Interviewer: The target is a bacterial GIY-YIG domain-containing protein: MLMAFYVYIMANRRNGTLYIGSTDDLARRVFEHQSQVRGFTAKYGCTMLVWFERHETRESALIRERRLKEWLRSWKLMLIEESNPDWRDLGSDFLG

The starting minibinder is: DDDDRSADDDDEDDEEQYKVMKKIMKAIRKIAKNGPSKELIKDYKKALKKLKKLTKKRKKSDEIISMFEKIIKRVLKKNAQ

Here is the predicted structure of the unmutated complex.
Amino acid sequence: MLMAFYVYIMANRRNGTLYIGSTDDLARRVFEHQSQVRGFTAKYGCTMLVWFERHETRESALIRERRLKEWLRSWKLMLIEESNPDWRDLGSDFLG
Amino acid sequence: DDDDRSADDDDEDDEEQYKVMKKIMKAIRKIAKNGPSKELIKDYKKALKKLKKLTKKRKKSDEIISMFEKIIKRVLKKNAQ
Repeated sequence: MLMAFYVYIMANRRNGTLYIGSTDDLARRVFEHQSQVRGFTAKYGCTMLVWFERHETRESALIRERRLKEWLRSWKLMLIEESNPDWRDLGSDFLG
Repeated sequence: DDDDRSADDDDEDDEEQYKVMKKIMKAIRKIAKNGPSKELIKDYKKALKKLKKLTKKRKKSDEIISMFEKIIKRVLKKNAQ
């Protein structure tokens, strides 16, 4: 069985502050963002998982993460809104 | 060379790109709902061409163009079935 890797975006609200990351354990990482008291997502309240993408390798996820961090804000907004136009917190469904 | 990217210039270009991208998505959603027509395909192509023009100076602009091309391809495939 191969490990899965994820590139993901956290936000604090619709059209809000965005955090982009990658991980091999999306559920754990989202929970950490929601419960941590330091760091970017704690400072800006980025507790909603608004987008994610599965990758088969760590390298592919890291490349995608780096490229998304270089995207203009409006491009990131469109990426989110294409699959999640209502800015729903996907973490509540995912974490179950 | 005019690589001096003041915050105002970047914000204005980014806002115009966002407006154009919303038009692209609006056209795609109409195609998904109503099926393709020559008029709707023309609307999509016109808006995409404008986005290509607005982004030609940006590194990696092919990535955002490719995103829309993948979306329309998926929508057209679903409507053909």

Where do they meet?

Designer: The binder's first and third helices and a loop cover a mostly helical site, where target Trp71, Leu72, Trp75, Met78 and Leu79 lie among charged residues. Every structure and binding outcome here is computed, not measured.

Interviewer: Binder Asp1, at the tip, has no stable contact; Glu63, in helix 3, meets target Arg67 and Trp71. How would D1S/E63D fare?

Designer: Likely better, so it becomes the parent sequence. Asp63 keeps the salt bridge to Arg67 and the hydrogen bond and packing with Trp71, while Ser1 stays free. The pose shifts, bringing binder Thr55 against target Trp75, perhaps because the shorter acid allows a closer fit.

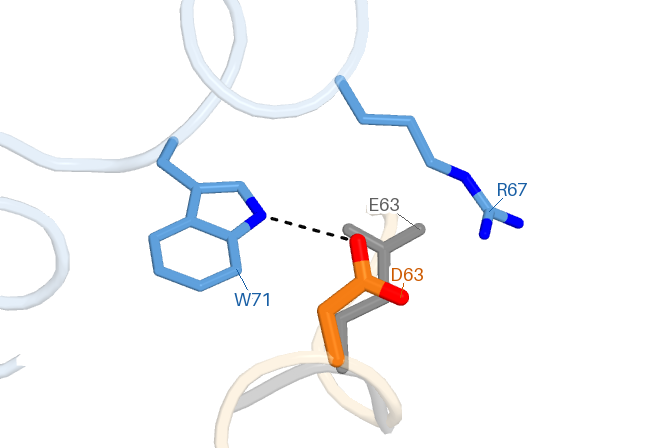
E63D beside target Arg67 and Trp71, with the old side chain gray, the new orange and target residues blue. The close-ups each come from a single predicted structure, whose polar contacts are dashed; the text follows the consensus of the predictions, so the two can differ.

Interviewer: D63T/I64E replaces that aspartate and its neighbor, which packs against the target's tryptophans. Is it worth synthesizing, judging by predicted binding?

Designer: No, it is predicted to bind far worse, and no reliable pose emerges. Losing a salt bridge and burying a charge could both contribute.

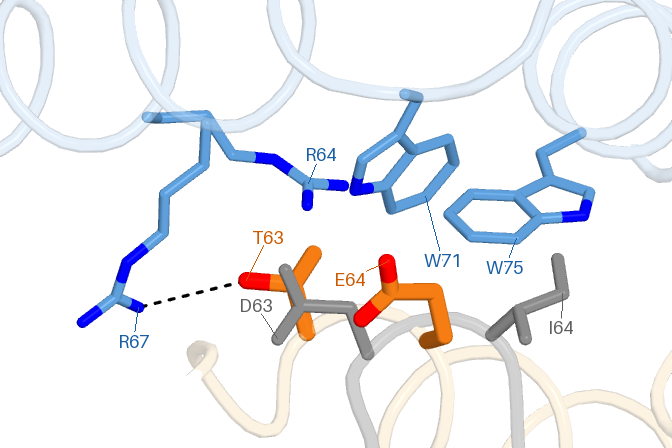
D63T/I64E with target Arg64, Arg67, Trp71 and Trp75.

Interviewer: D10F/D63S changes Asp63 and helix 1's Asp10, which grazes target Leu72. Would it impair recognition?

Designer: Yes, the prediction is worse. Phe10 reaches target Arg73 and Ser74, and Ser63 holds Trp71, but the Arg67 salt bridge disappears, plausibly outweighing the added packing.

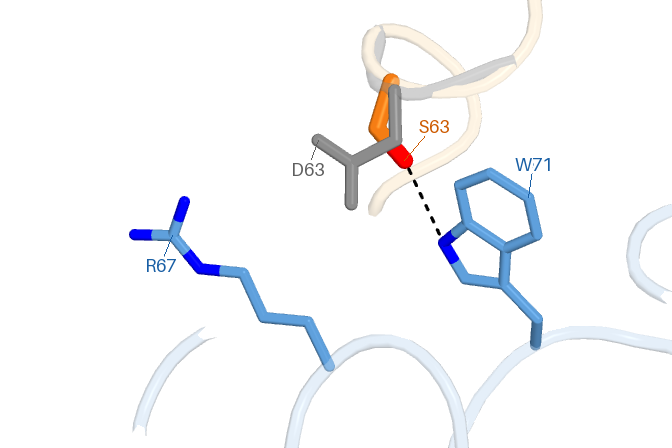
D63S with target Arg67 and Trp71.

Interviewer: Binder Asp8, in helix 1, has no lasting contact; Thr55, in helix 2, rests on target Trp75. How would D8G/T55N compare?

Designer: Likely worse. Asn55 still meets Trp75, but the pose moves. Despite new packing elsewhere, binder Asp14 loosens its hold on target Ser74, and binder Tyr18 leaves target Leu77. Glycine may destabilize helix 1, though either substitution could be responsible.

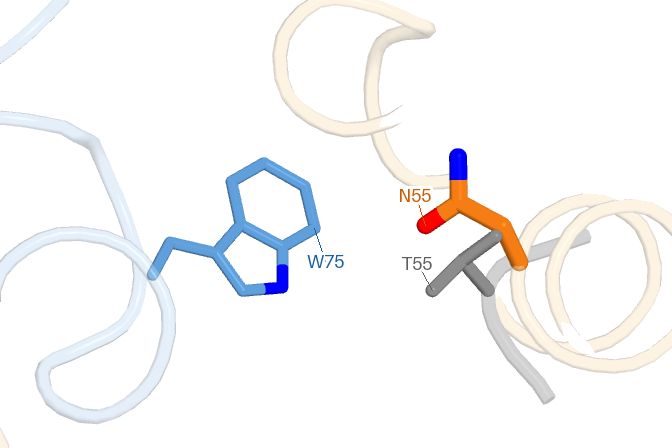
T55N beside target Trp75.

Interviewer: Helix 1's Lys22 lies against target Met78, and helix 3's Ser61 skims target Trp75. Is K22G/S61A worth making?

Designer: Probably not; predicted binding looks unchanged. Both new residues only brush those partners, while binder Lys60 gains packing with target Glu70. Lys22 seems dispensable.

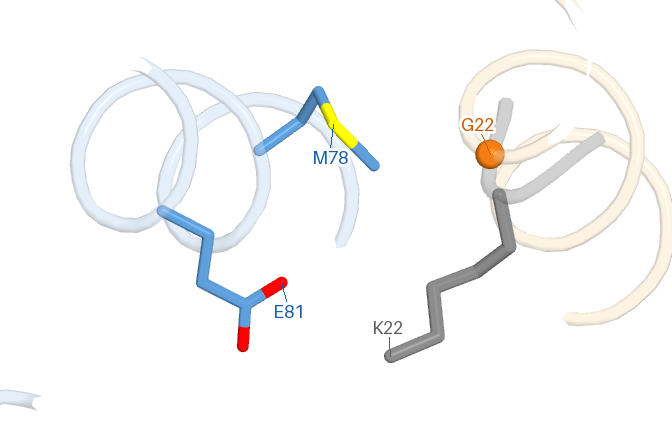
K22G with target Met78 and Glu81.

Interviewer: Helix 1's Arg29 hydrogen-bonds to target Glu81's backbone, and the loop's Arg58 covers target Leu72 and Trp75. Suppose I say R29K/R58K impairs recognition?

Designer: Not true; modelled recognition stays steady. Lys58 preserves the packing, presumably through its similar hydrocarbon stem. Lys29 loses the hydrogen bond at little apparent cost.

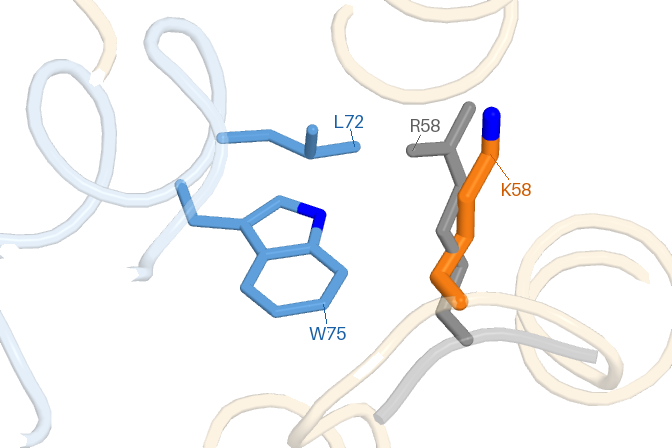
R58K with target Leu72 and Trp75.

Interviewer: Were the binder to carry R29A/F68Y, changing Arg29 and helix 3's Phe68, which packs against target Met78, how would it fare?

Designer: Likely far worse, with no dependable pose. Since Arg29's hydrogen bond seemed expendable, I suspect tyrosine's hydroxyl suits this nonpolar spot poorly, but that is unproven.

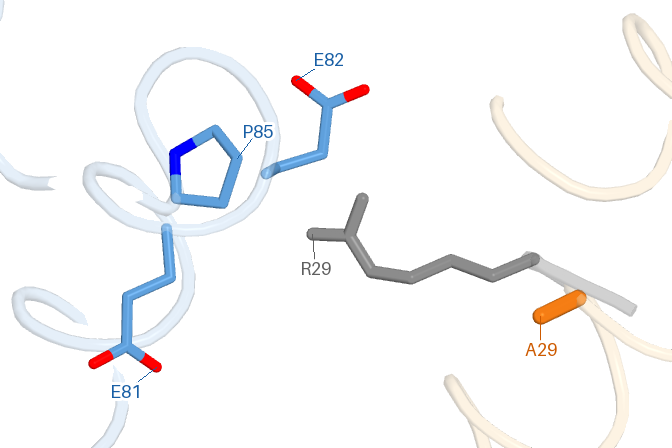
R29A with target Glu81, Glu82 and Pro85.

Interviewer: Helix 1's Met25 touches target Met78 and Glu82; the loop's Lys60 sits near target Arg67, a like charge. Is M25R/K60R worth synthesizing?

Designer: Yes, it is predicted to bind better and becomes the parent sequence. Arg25 keeps Met78 and forms a salt bridge with target Glu81. Arg60 packs against Arg67 and pairs with target Glu70. These charge pairs apparently outweigh the remaining repulsion and contacts lost by binder Tyr18, Lys22 and Arg29.

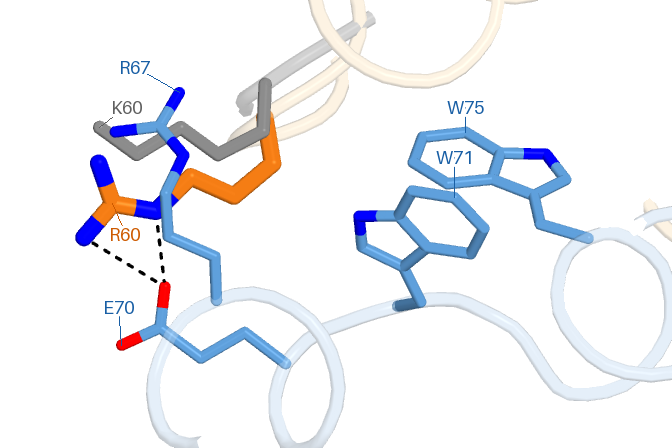
K60R with target Arg67, Glu70, Trp71 and Trp75.

Interviewer: Helix 1's Gln17 hydrogen-bonds to target Trp75, and Phe68 meets target Met78. Would Q17S/F68W hurt recognition?

Designer: No, it is expected to hold steady. Ser17 gives up the hydrogen bond, while Trp68 maintains the packing. Both could be neutral, or they could cancel.

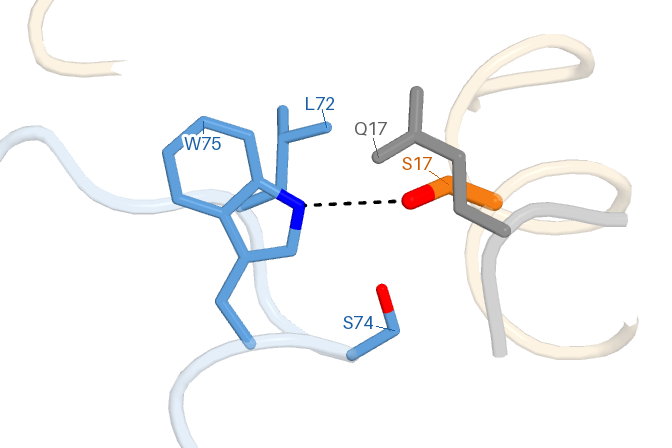
Q17S with target Leu72, Ser74 and Trp75.

Interviewer: In the loop, Arg58 covers target Leu72 and Trp75, while Lys59 just reaches target Glu70 and Trp75. How would R58F/K59R do?

Designer: Likely on par. Phe58 packs against the same pair, suggesting charge is unnecessary there. Arg59 forms a salt bridge with Glu70, yet no net gain follows.

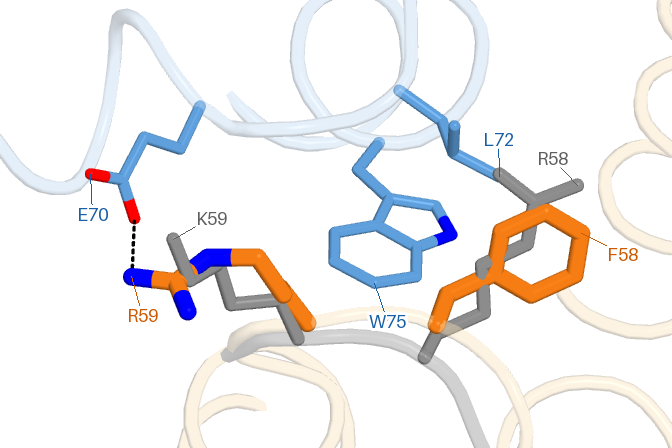
R58F/K59R with target Glu70, Leu72 and Trp75.

Interviewer: Binder Thr55 and Ile64 both lean on target Trp75. Is T55F/I64S worth making?

Designer: No, it is expected to bind far worse, without a credible pose. Serine may strip away hydrophobic packing, and phenylalanine may crowd the site.

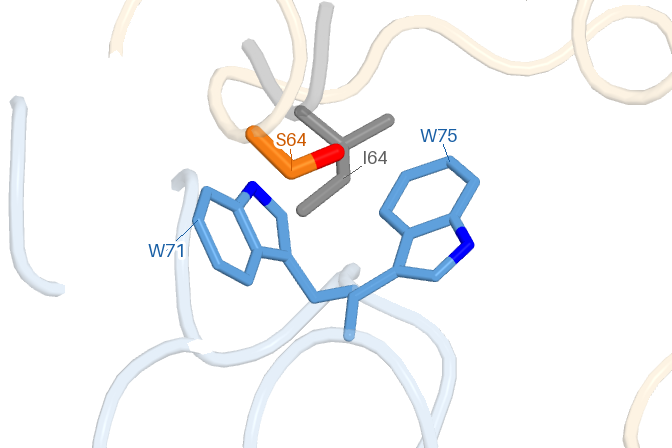
I64S, overlaid on the earlier pose, with target Trp71 and Trp75.

Interviewer: Binder Arg29 now only grazes target Glu81, as Ser61 does target Trp75. R29F/S61L would impair recognition: true?

Designer: True, severely in the prediction, which finds no trustworthy pose. Such faint original contacts don't explain why.

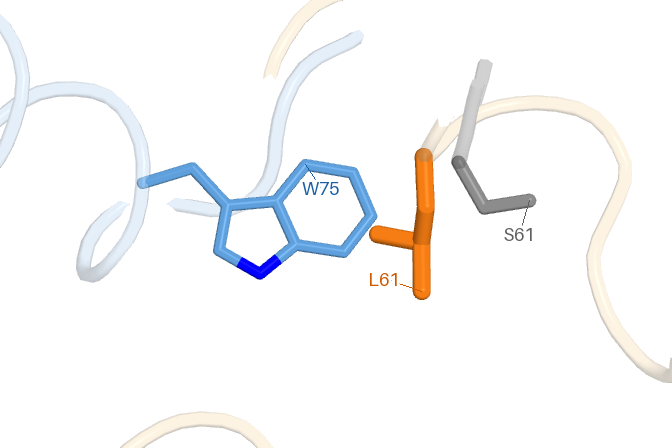
S61L beside target Trp75.

Interviewer: How would D2Y/R29L fare, replacing that arginine and helix 1's Asp2, which has no regular partner?

Designer: Likely level with the parent sequence. Tyr2 brushes target Tyr19 and Phe40, and Leu29 makes no lasting contact. Binder Arg74 gains a salt bridge to target Glu82 as binder Arg25 loses its own, perhaps an even trade.

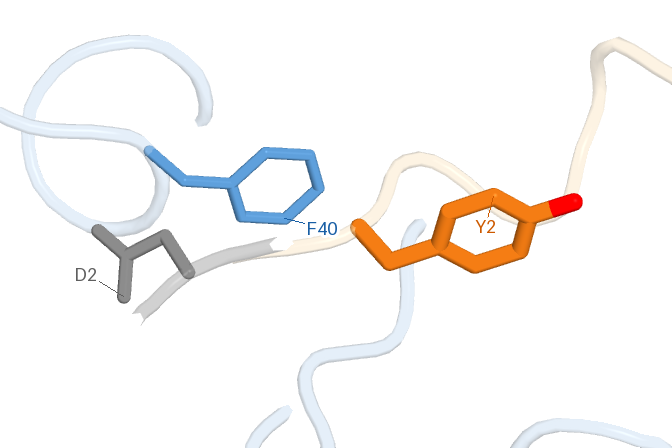
D2Y near target Phe40, with the old binder overlaid on the new pose.

Interviewer: Helix 1's Asp14 packs against target Leu72 and hydrogen-bonds to target Ser74; Asp63 holds target Arg67 and Trp71. Is D14R/D63S worth synthesizing?

Designer: No, predicted binding is far worse, with no convincing pose. An earlier design with Ser63 still docked, so I suspect the long, positive Arg14 adds damage where a short acid fitted.

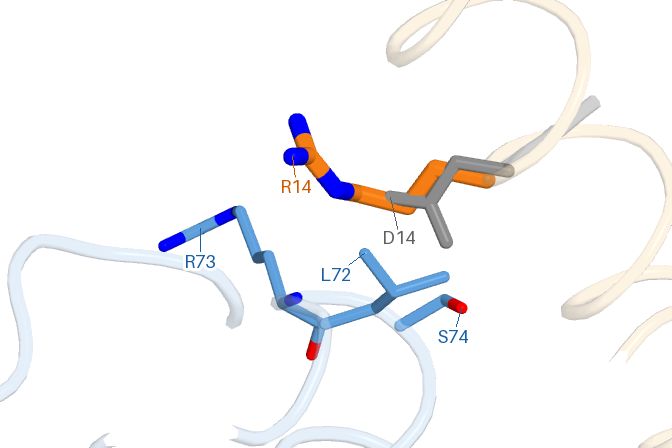
D14R, overlaid on the earlier pose, with target Leu72, Arg73 and Ser74.

Interviewer: K59R/I64E alters a light loop contact with target Glu70 and the packing against target Trp75. Would recognition suffer?

Designer: Yes, heavily; the model yields no reliable pose. Arg59 was tolerated before, which points to Glu64, a charge replacing a hydrophobic contact.

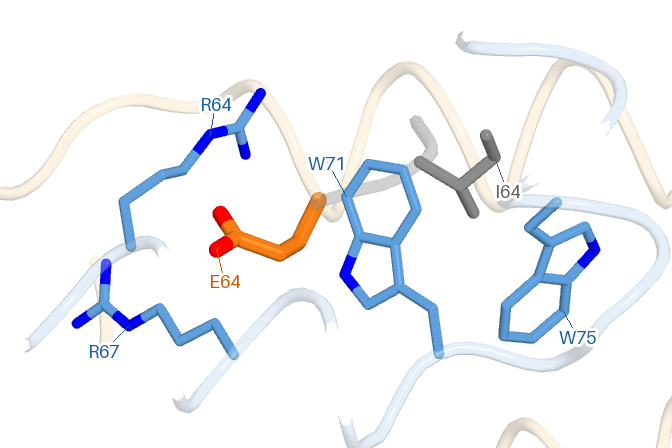
I64E with target Arg64, Arg67, Trp71 and Trp75.

Interviewer: How would R58N/S61K compare, given Arg58's packing against target Leu72 and Trp75, and Ser61's glancing contact with Trp75?

Designer: Likely on par. Asn58 retains only Trp75, Lys61 remains peripheral, and binder Arg60 picks up Trp75, possibly compensating.

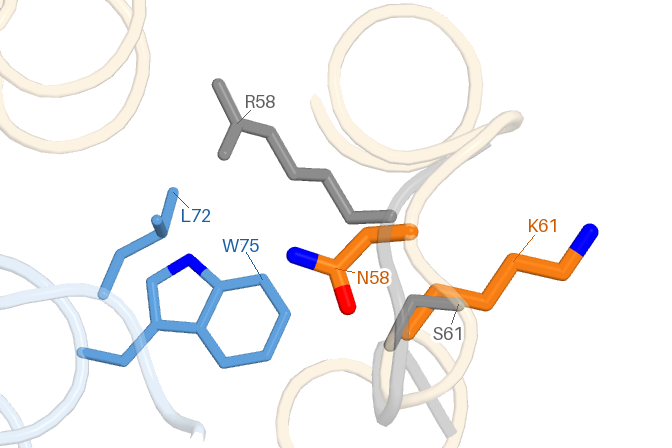
R58N/S61K with target Leu72 and Trp75.

Interviewer: In helix 3, binder Met67 contacts target Met78 and Leu79, and Phe68 contacts Met78. Is M67F/F68W worth making?

Designer: Yes, predicted binding improves, making this the parent sequence. Phe67 keeps both partners and adds target Glu82, while Trp68 stays on Met78. Binder Tyr18 regains target Leu77 but loses its hydrogen bond to target Glu81. The larger rings may fill this patch better, though neither earns the credit alone.

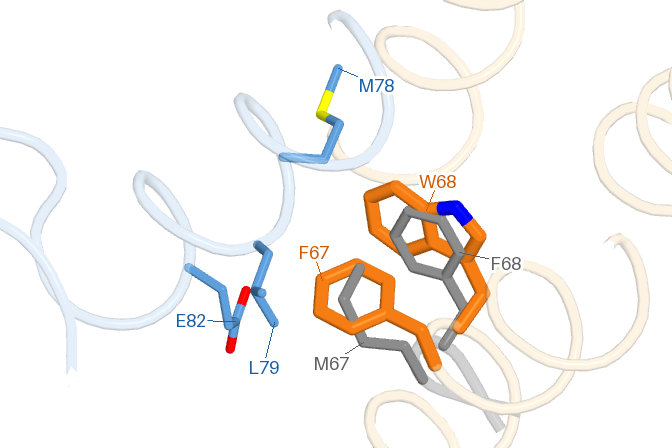
M67F/F68W with target Met78, Leu79 and Glu82.

Interviewer: Binder Arg60 packs against target Arg67 and pairs with target Glu70; Asp63 holds Arg67 and Trp71. R60H/D63E would impair recognition: true?

Designer: Not true; it stays steady in the prediction. His60 hydrogen-bonds to Glu70, and Glu63 keeps the aspartate's contacts. Reduced repulsion from Arg67 may offset lost salt bridges, including binder Asp62's. The parent sequence stands.

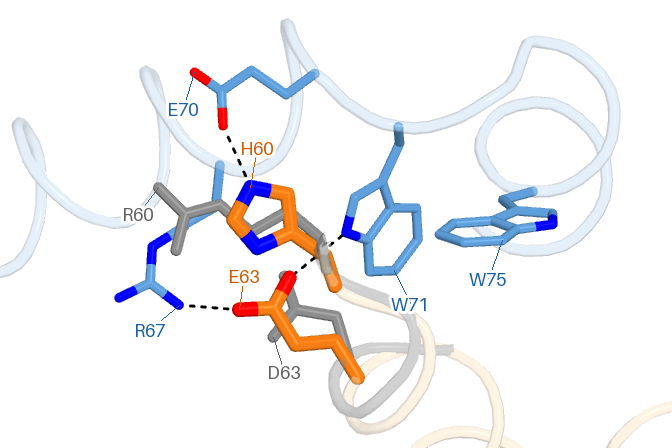
R60H/D63E with target Arg67, Glu70, Trp71 and Trp75.

Interviewer: Which design is best overall?

Designer: The one carrying D1S/M25R/K60R/E63D/M67F/F68W, predicted to bind far better than the start, with a confidently modelled interface: SDDDRSADDDDEDDEEQYKVMKKIRKAIRKIAKNGPSKELIKDYKKALKKLKKLTKKRKRSDDIISFWEKIIKRVLKKNAQ

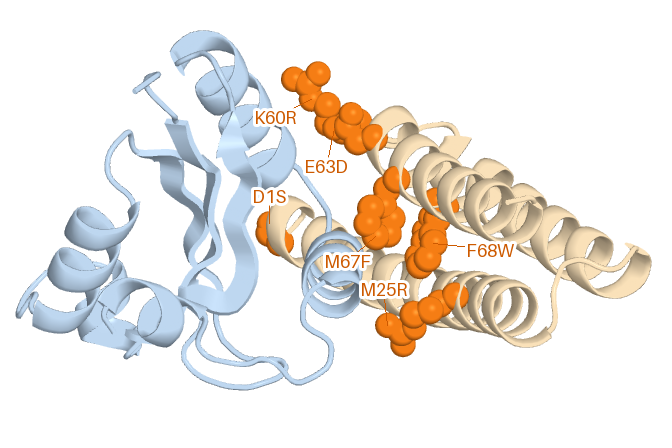
The final complex, target pale blue and binder pale orange, with changed side chains as orange spheres.

Interviewer: What does this target want from a binder?

Designer: The predictions favor a hydrophobic center: binder Ile64 against target Trp75, Tyr18 and Met21 against target Met78, and aromatic rings at binder 67 and 68 over target Met78 and Leu79. Around it, they favor an acid at binder 63 for target Arg67 and Trp71, Asp14 for target Ser74, and arginines at binder 25, 60 and 74 for target Glu81, Glu70 and Glu82, respectively. Binder position 58 accepts varied side chains.

Avoid polar residues at binder 64 and losing the acid at 63, and be wary of Arg14, Tyr68 and the R29F/S61L combination. The substitutions all came in pairs, so these preferences remain inferences.